# Designing a minibinder against the fluoride channel FluC

A surface made mostly of hydrocarbon poses a difficult recognition problem. Burying nonpolar atoms is generally favorable, but one greasy patch is chemically much like another, so a binder must distinguish its site by shape and by whatever polar groups lie within reach. The target here was such a surface on FluC, an archaeal fluoride-specific ion channel. The site consisted of helices rich in leucine, isoleucine and phenylalanine, together with adjoining loops.

Target sequence: MDGRALLLVAIGGAIGALARYLTTTMLPIDSHWSTLAINLSGSFLLGIIAGGMHSSGAISDELLLLIGTGILGAFTTMSTFSVDLMRMVDDSQLTTAGIYLTSTALIGPLLAYVGWKGTVAVMGA

The starting binder, 65 residues long: PPSPEQLKKFKAFLSYIEEIFAEIFKKFYEKAMKKASDGRKADVKEAYILLMKLLKIFFDELKSN

Here is the predicted structure of the unmutated complex.
Amino acid sequence: MDGRALLLVAIGGAIGALARYLTTTMLPIDSHWSTLAINLSGSFLLGIIAGGMHSSGAISDELLLLIGTGILGAFTTMSTFSVDLMRMVDDSQLTTAGIYLTSTALIGPLLAYVGWKGTVAVMGA
Amino acid sequence: PPSPEQLKKFKAFLSYIEEIFAEIFKKFYEKAMKKASDGRKADVKEAYILLMKLLKIFFDELKSN
Repeated sequence: MDGRALLLVAIGGAIGALARYLTTTMLPIDSHWSTLAINLSGSFLLGIIAGGMHSSGAISDELLLLIGTGILGAFTTMSTFSVDLMRMVDDSQLTTAGIYLTSTALIGPLLAYVGWKGTVAVMGA
Repeated sequence: PPSPEQLKKFKAFLSYIEEIFAEIFKKFYEKAMKKASDGRKADVKEAYILLMKLLKIFFDELKSN
């Protein structure tokens, strides 16, 4: 196992977790909408990085570990999203849960697609 | 591998994306400061300053390839 790779992932993970915490601290909105904003922006950025830049050869494996696996991996969160849904169901907020679920499931991949294809288009033909 | 010209165009694209995120963070910061209680304003300001530094670091690393 490469010690440099472990260090890059660990450092990136600390930065990503910090960024998520600071974002939720700054935003004056419900925590689940903060998580949505975080996951949507992370999906877009990862589409750029892991999709477009990686497939085009514009990012090194080490930088992909630091930024993709580390930073964006810790910045976005499936677990908080999942608990947010169950809290809404437990509180009988099914309409909000449905909007939150569908927004995440539809807009997330759409933003990743835009980031990926936008990067490929800018990198040129 | 991308050409030097393609990388230059891509770095400009990344700078444009960074500007969009910076503007979004600034708008949220302004809203947060208007809504924040006096005891919370210092935390919001500190979070904003740190987030802007992290944003710059993130995009600088992407542009460094």

Every structure and every effect on binding described here was computed, and none was measured.

The binder laid two helices against the target. Helix 1 presented a row of nonpolar side chains that included Phe10, Phe13, Ile17, Phe21, Phe25 and Phe28, while helix 2 presented Ala47, Tyr48, Leu50, Leu51, Leu54, Phe58 and Leu62. Each candidate was made by swapping residues in the incumbent, the best design up to that point, and was then compared with it. All swaps refer to binder positions.

## Phe13→Asn

The candidate carrying Phe13→Asn ranked far worse than the starting design and was discarded. Phe13, on helix 1, had packed against the target's Val122, whereas the asparagine variant could not be placed on the target with confidence. Asparagine is smaller, and its amide needs hydrogen-bond partners that a valine side chain cannot supply. Since this was the only swap, the result suggested that the interface depended heavily on nonpolar bulk here.

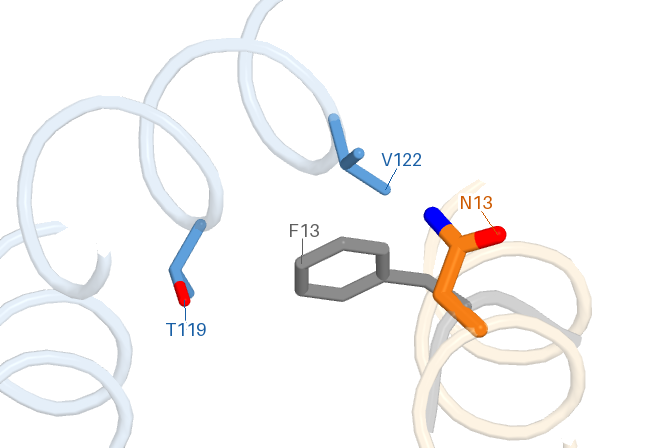
Phe13→Asn beside the target's Thr119 and Val122, with the old side chain in gray, the new one in orange and target residues in blue. Dashes in these pictures mark polar contacts in a single prediction; the text follows the consensus of the predictions, so the two can differ.

## Lys9→Tyr and Phe58→Trp

Together, Lys9→Tyr and Phe58→Trp were predicted to be severely damaging. Lys9 on helix 1 had only grazed the target's Val122, but Phe58 on helix 2 had nestled among the target's Leu45, Ile49, Ile67, Ile71 and Leu72. The candidate gave no reliable complex and was dropped. Tryptophan's larger ring system may have fitted that aliphatic pocket poorly, although the tyrosine could not be cleared of blame.

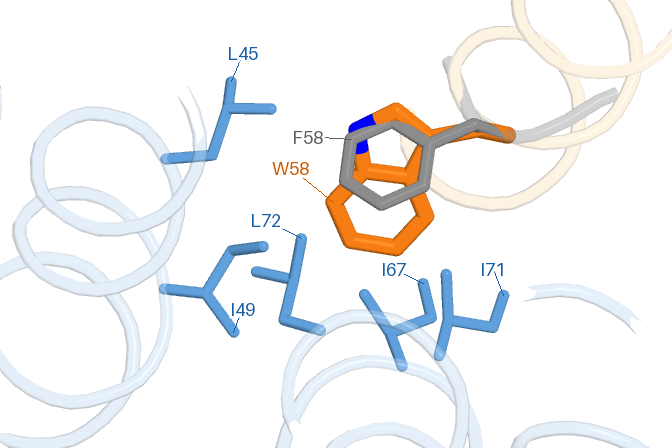
Phe58→Trp, laid onto the earlier design's pose, with the target's Leu45, Ile49, Ile67, Ile71 and Leu72.

## Leu51→Val and Leu62→Lys

Combining Leu51→Val with Leu62→Lys gave a far worse ranking, so the incumbent stayed. Both leucines belonged to helix 2. Leu51 had rested on the target's Ala19, Leu22, Thr23 and Met26, and Leu62 on its Ile49, Met53 and Ile67. No trustworthy arrangement emerged after the swaps. Valine has less reach than leucine and is less comfortable in a helix, while lysine would bring a charge to a nonpolar patch. Either could have caused the loss.

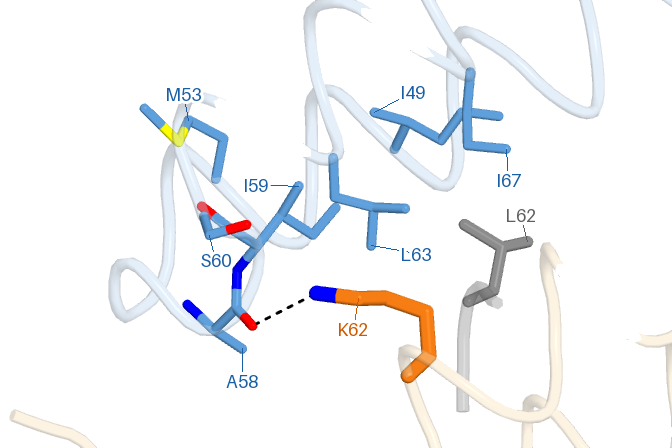
Leu62→Lys among target residues including Ile49, Met53, Leu63 and Ile67.

## Pro1→His and Phe58→Val

With Pro1→His and Phe58→Val, the design ranked worse and was not kept. At the binder's N-terminus, histidine merely brushed the target's Ser56, as proline had. Val58, however, retained only Ile67 from the target pocket that phenylalanine had occupied.

Elsewhere, binder Phe10 gained the target's Ala58 and Ile59, binder Phe13 gained Ile48, and both Phe10 and Leu62 lost the target's Met53. An underfilled pocket was the likeliest explanation for the decline, though the valine was not tested alone.

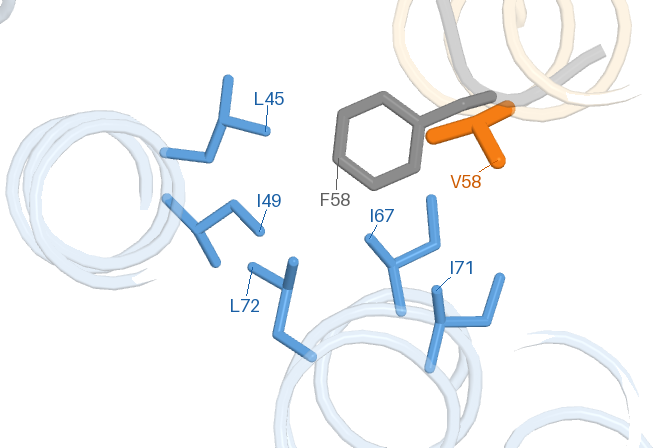
Phe58→Val with the target's Leu45, Ile49, Ile67, Ile71 and Leu72.

## Phe28→Asp

On its own, Phe28→Asp was predicted to be damaging, and phenylalanine was retained. This helix 1 ring had lain against Leu27 in a target loop, and without it the binder's position became uncertain. Aspartate offers little nonpolar surface, and removing water from its carboxylate is costly. A neighboring leucine would probably have done nothing to repay that cost.

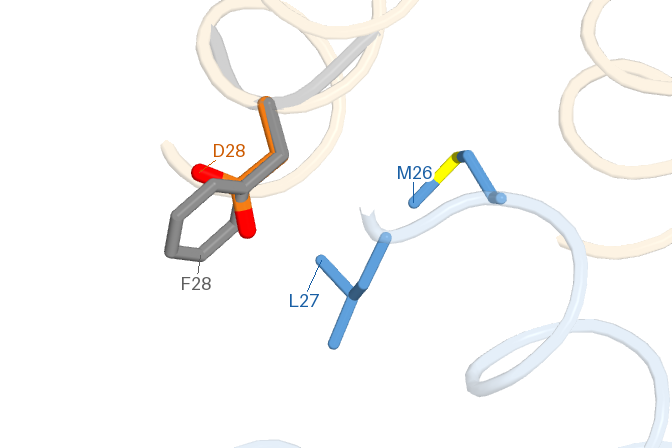
Phe28→Asp, laid onto the earlier design's pose, near the target's Met26 and Leu27.

## Phe21→Val and Val44→Met

The pair Phe21→Val and Val44→Met ranked far worse and was rejected. Phe21, in the middle of helix 1, had covered the target's Ser41, Phe44 and Leu45. Val44 on helix 2 had made only glancing contact with the target's Thr25 and Met26. The model offered no convincing placement for the candidate. Losing a broad aromatic face seemed the more plausible cause, but crowding by the longer methionine remained possible.

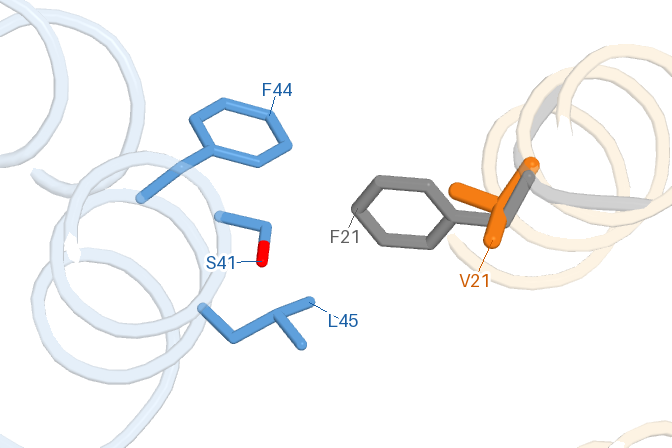
Phe21→Val, laid onto the earlier design's pose, with the target's Ser41, Phe44 and Leu45.

## Arg40→Ile and Tyr48→Met

Severe damage was predicted for Arg40→Ile together with Tyr48→Met, and neither was carried forward. On helix 2, Arg40 had formed a hydrogen bond to the backbone of the target's Thr25, and Tyr48 had packed on the target's Met26. The new complex was too uncertain to interpret. Isoleucine has no side-chain donor, and methionine replaces a rigid ring with a flexible chain, so both swaps may have loosened the binder's hold on this region.

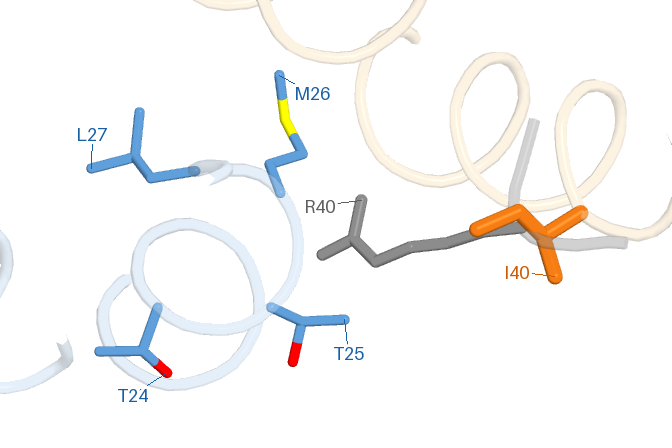
Arg40→Ile beside the target's Thr24, Thr25, Met26 and Leu27.

## Gln6→Trp and Phe58→Tyr

The candidate with Gln6→Trp and Phe58→Tyr ranked worse than the incumbent, which remained in place. Gln6, early in helix 1, had packed on the target's Met123 and hydrogen-bonded to its backbone. No dependable pose was found for the variant. Tryptophan might have disrupted that bond, and tyrosine might have pushed a hydroxyl into the aliphatic pocket around binder position 58. Like the larger and smaller replacements before it, tyrosine was consistent with a pocket suited to phenylalanine, but all had come with a second swap.

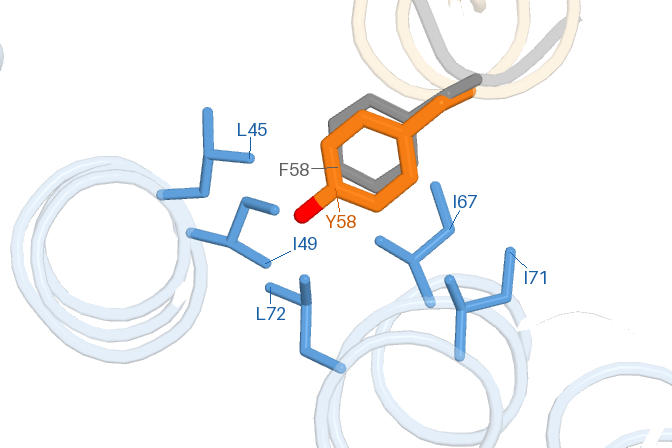
Phe58→Tyr, laid onto the earlier design's pose, with the target's Leu45, Ile49, Ile67, Ile71 and Leu72.

## Gln6→Glu

Gln6→Glu was predicted to be damaging and was set aside. Glutamate still packed on the target's Met123, but the hydrogen bond to that residue's backbone disappeared. The two side chains are nearly identical in shape, yet glutamine's amide can donate a hydrogen bond and a carboxylate cannot. This pointed to a need for a well-placed donor, although the added negative charge may also have mattered.

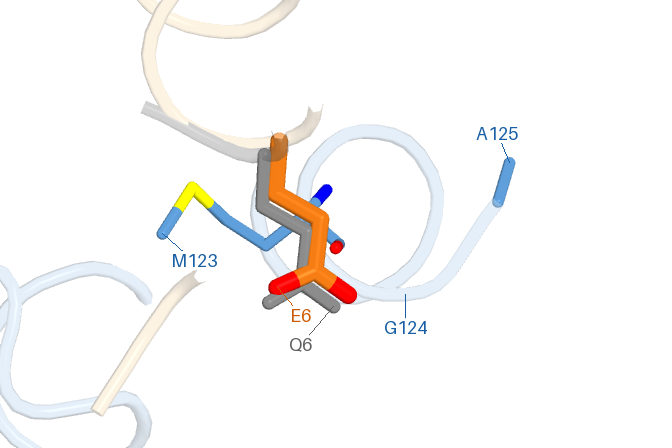
Gln6→Glu beside the target's Met123, Gly124 and Ala125.

## Lys31→Leu and Ala32→Ser

Lys31→Leu with Ala32→Ser ranked better, and this candidate became the incumbent. Both positions lay toward the end of helix 1, facing a target loop. Lys31 had scarcely reached the target's Pro28, whereas leucine packed against it. Ser32 kept alanine's contact with Pro28 and added a hydrogen bond to the backbone of the target's Met26.

Meanwhile, binder Tyr48 lost its packing on Met26, and binder Asn65 lost a hydrogen bond to the backbone of the target's Ala58. Covering the proline ring and satisfying a backbone group were both plausible benefits, and this comparison could not separate them.

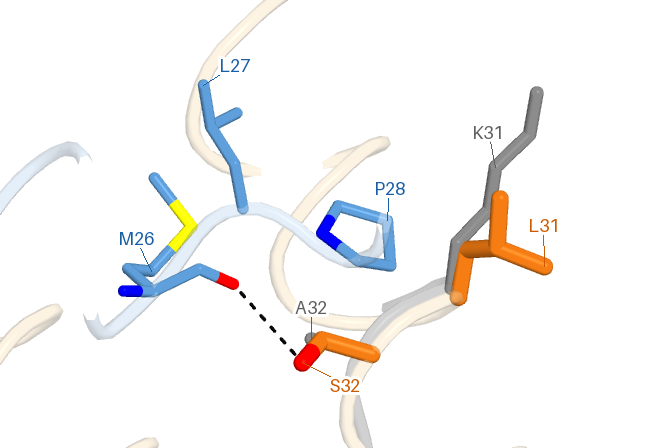
Lys31→Leu and Ala32→Ser with the target's Met26, Leu27 and Pro28.

## Leu50→Ile

Leu50→Ile was predicted to be tolerated, with essentially no change in rank, so the incumbent kept its leucine. Both isomers packed from helix 2 onto the target's Leu22. This contact apparently accepted nonpolar bulk without much regard for where the side chain branched.

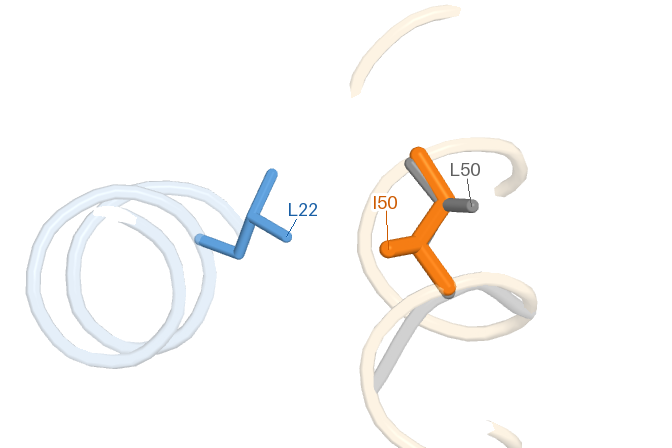
Leu50→Ile against the target's Leu22.

## Val44→Ile

The ranking stayed about level after Val44→Ile, and the swap was not adopted. Isoleucine, like valine, only skimmed the target's Thr25 and Met26. The extra carbon made no new packing contact, suggesting that this peripheral position had a little room to spare and little to gain from using it.

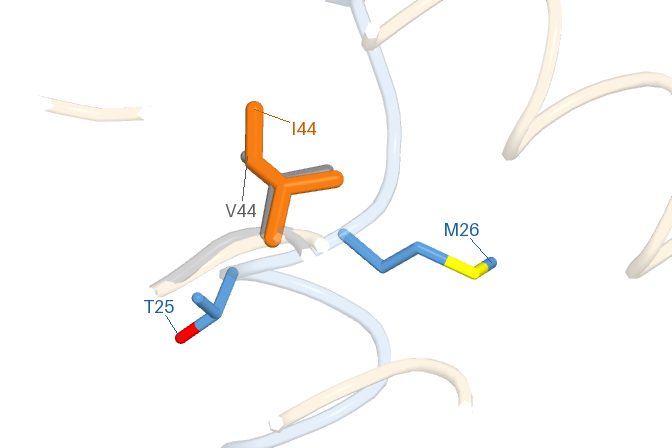
Val44→Ile near the target's Thr25 and Met26.

## Asp43→Lys and Ala47→Val

A worse ranking followed Asp43→Lys and Ala47→Val, both on helix 2, and the candidate was discarded. Position 43 remained at the fringe of the target's Thr25 despite the charge reversal. Ala47 had packed on the target's Leu22 and Thr25, while valine packed on Leu22 and Met26.

Binder Tyr48 regained Met26, but Ser32 lost its packing on the target's Pro28, and Leu62 lost the target's Ile67. The bulkier valine may have nudged the binder out of its seat, though an effect of the charge change could not be excluded.

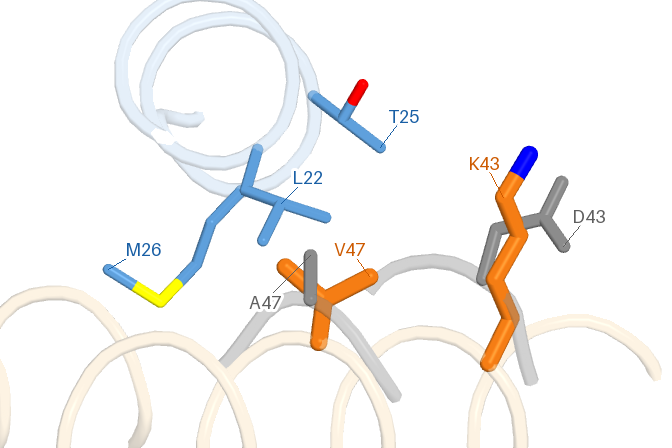
Asp43→Lys and Ala47→Val with the target's Leu22, Thr25 and Met26.

## Tyr29→Trp and Leu51→Lys

Tyr29→Trp plus Leu51→Lys was predicted to be highly damaging, leaving the incumbent unchanged. Tyr29 on helix 1 had been in marginal contact with the target's Met26, while Leu51 had packed on the target's Leu22, Thr23 and Met26. The candidate yielded no credible docking arrangement. Burying a lysine there would probably be expensive. Together with the earlier valine result, this suggested a need for a full-sized nonpolar residue at position 51, although neither swap was isolated.

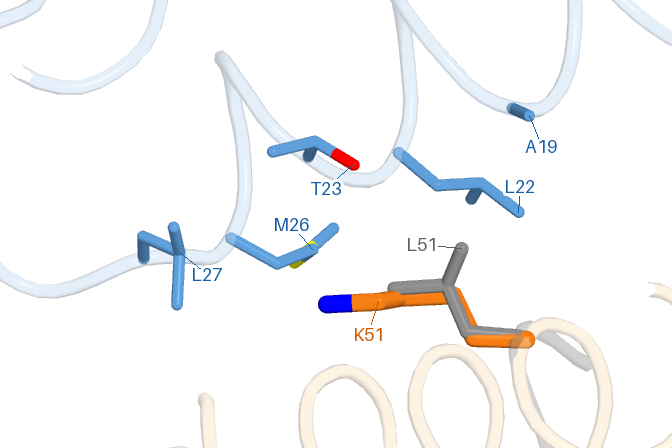
Leu51→Lys among the target's Ala19, Leu22, Thr23, Met26 and Leu27.

## Phe25→Tyr

The single swap Phe25→Tyr was predicted to be advantageous and produced a new incumbent. Phenylalanine on helix 1 had packed on the target's Met26. Tyrosine preserved that contact, added packing on the target's Thr23 and formed a hydrogen bond with it. Elsewhere, binder Phe28 gained the target's Met26, and binder Glu61 gained the target's Leu66.

The only chemical addition was a hydroxyl, which probably helped because it found a partner while the ring stayed in place. Such bonds can be valuable in nonpolar surroundings, where water competes less for them.

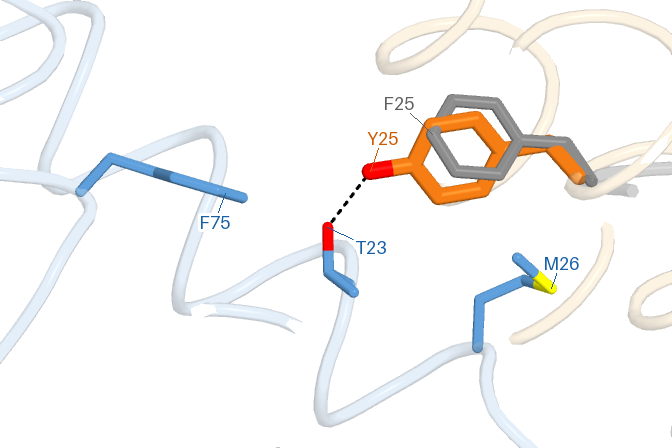
Phe25→Tyr with the target's Thr23, Met26 and Phe75.

## Tyr25→Lys and Asn65→Tyr

Introducing Tyr25→Lys and Asn65→Tyr made the design rank far worse, and both were rejected. Lys25 still lay against the target's Met26 but lost both the packing and the hydrogen bond with Thr23. At the binder's C-terminus, Asn65 had only brushed the target's Ala58 and Leu63. Tyr65 packed on the target's Ala58 and Ile59, while binder Phe10 lost those same partners.

The terminal ring may therefore have displaced an existing contact. Lysine also seemed a poor substitute for an aromatic residue at position 25, and the two effects could not be disentangled.

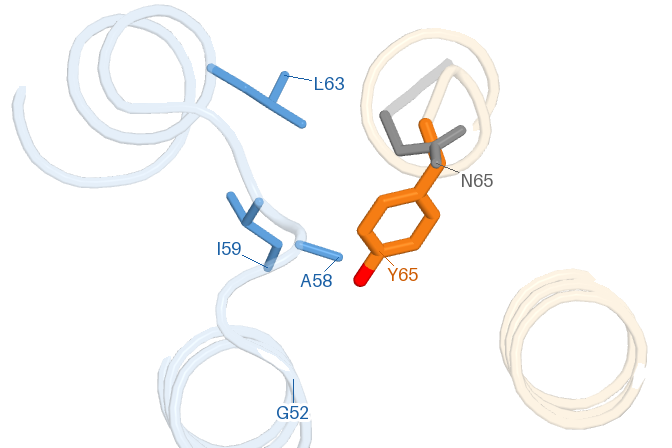
Asn65→Tyr near the target's Gly52, Ala58, Ile59 and Leu63.

## Leu54→Asn

By itself, Leu54→Asn ranked far worse, so leucine stayed. From helix 2 it had packed on the target's Leu18 and Ala19, whereas asparagine made only faint contact with those residues and with the target's Ile15 and Leu22. Binder Tyr25 also lost its packing on the target's Thr23, and a restored hydrogen bond from Asn65 to the target's Ala58 backbone did not compensate. Asparagine branches much as leucine does, but its polar amide was presumably ill suited to this hydrocarbon surface.

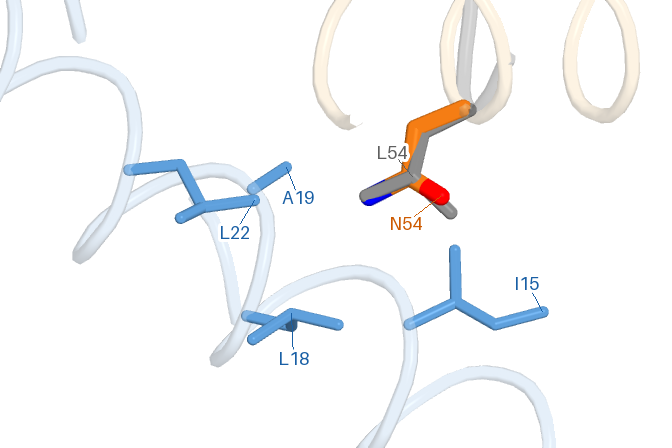
Leu54→Asn with the target's Ile15, Leu18, Ala19 and Leu22.

## Ser32→Ala and Leu62→Ala

Ser32→Ala together with Leu62→Ala ranked better and replaced the incumbent. Restoring alanine at position 32 removed the hydrogen bond to the target's Met26 backbone while keeping the packing on Pro28. Leu62 had packed on the target's Ile49, but Ala62 only lightly touched Ile49, Ile59, Leu63 and Ile67.

Elsewhere, binder Phe10 gained the target's Gly52, Tyr48 regained Met26 and Phe58 regained Ile49, while Phe28 lost Met26. The direct contacts did not explain the improvement, since both swapped residues gave something up. Smaller side chains may have allowed the larger ones nearby to settle more closely. Neither swap could take sole credit, but the serine's hydrogen bond was evidently dispensable in this setting.

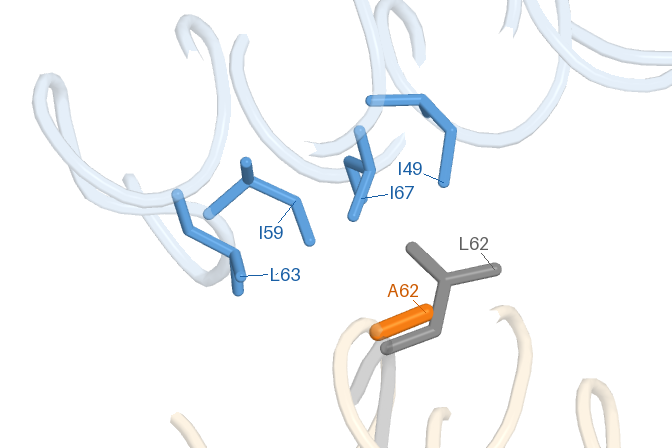
Leu62→Ala with the target's Ile49, Ile59, Leu63 and Ile67.

## The resulting design

The best design overall was the one produced by that last pair of swaps. It differed from the start by Phe25→Tyr, Lys31→Leu and Leu62→Ala, position 32 having returned to alanine. It ranked far better than the starting binder, and its interface was predicted with confidence.

Final sequence: PPSPEQLKKFKAFLSYIEEIFAEIYKKFYELAMKKASDGRKADVKEAYILLMKLLKIFFDEAKSN

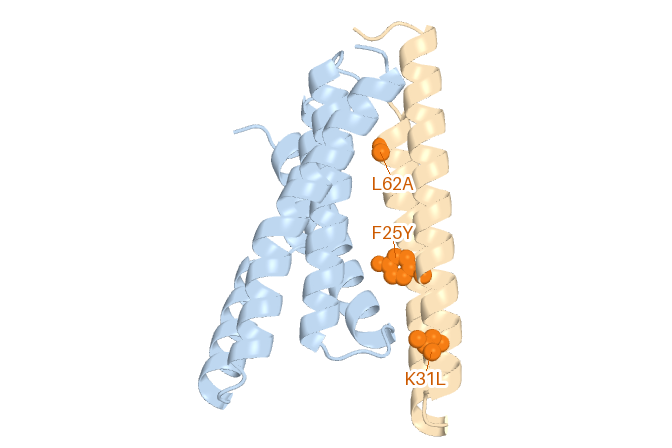
The whole final complex, with the target in pale blue, the binder in pale orange and the side chains that differ from the start as orange spheres.

## What FluC asks of a binder

The predictions favored a broad nonpolar face built from both binder helices. Single swaps gave the clearest support for Phe13 against the target's Val122, Phe28 against Leu27, and Leu54 against Leu18 and Ala19. Paired swaps suggested, less firmly, keeping Phe21 on the target's Phe44 and Leu45, Leu51 on Leu22 and Met26, and Phe58 in the aliphatic pocket around Ile67. Binder Phe10 and Ile17 also contributed packing but were never varied.

Polar groups were favored where they had a partner: binder Tyr25 with the target's Thr23, Gln6 with the Met123 backbone and, more tentatively, Arg40 with the Thr25 backbone. The preferred designs also placed leucine at position 31 against the target's Pro28 and kept alanine at 47, and the best had alanine at 32 and 62. Isoleucine was tolerated at 44 and 50 without benefit.

The predictions argued against putting charges or small amides in place of the main nonpolar contacts, removing the donor at position 6, or shrinking or enlarging the ring at position 58. They favored side chains that fitted their patch of the target, with added bulk offering no reliable gain.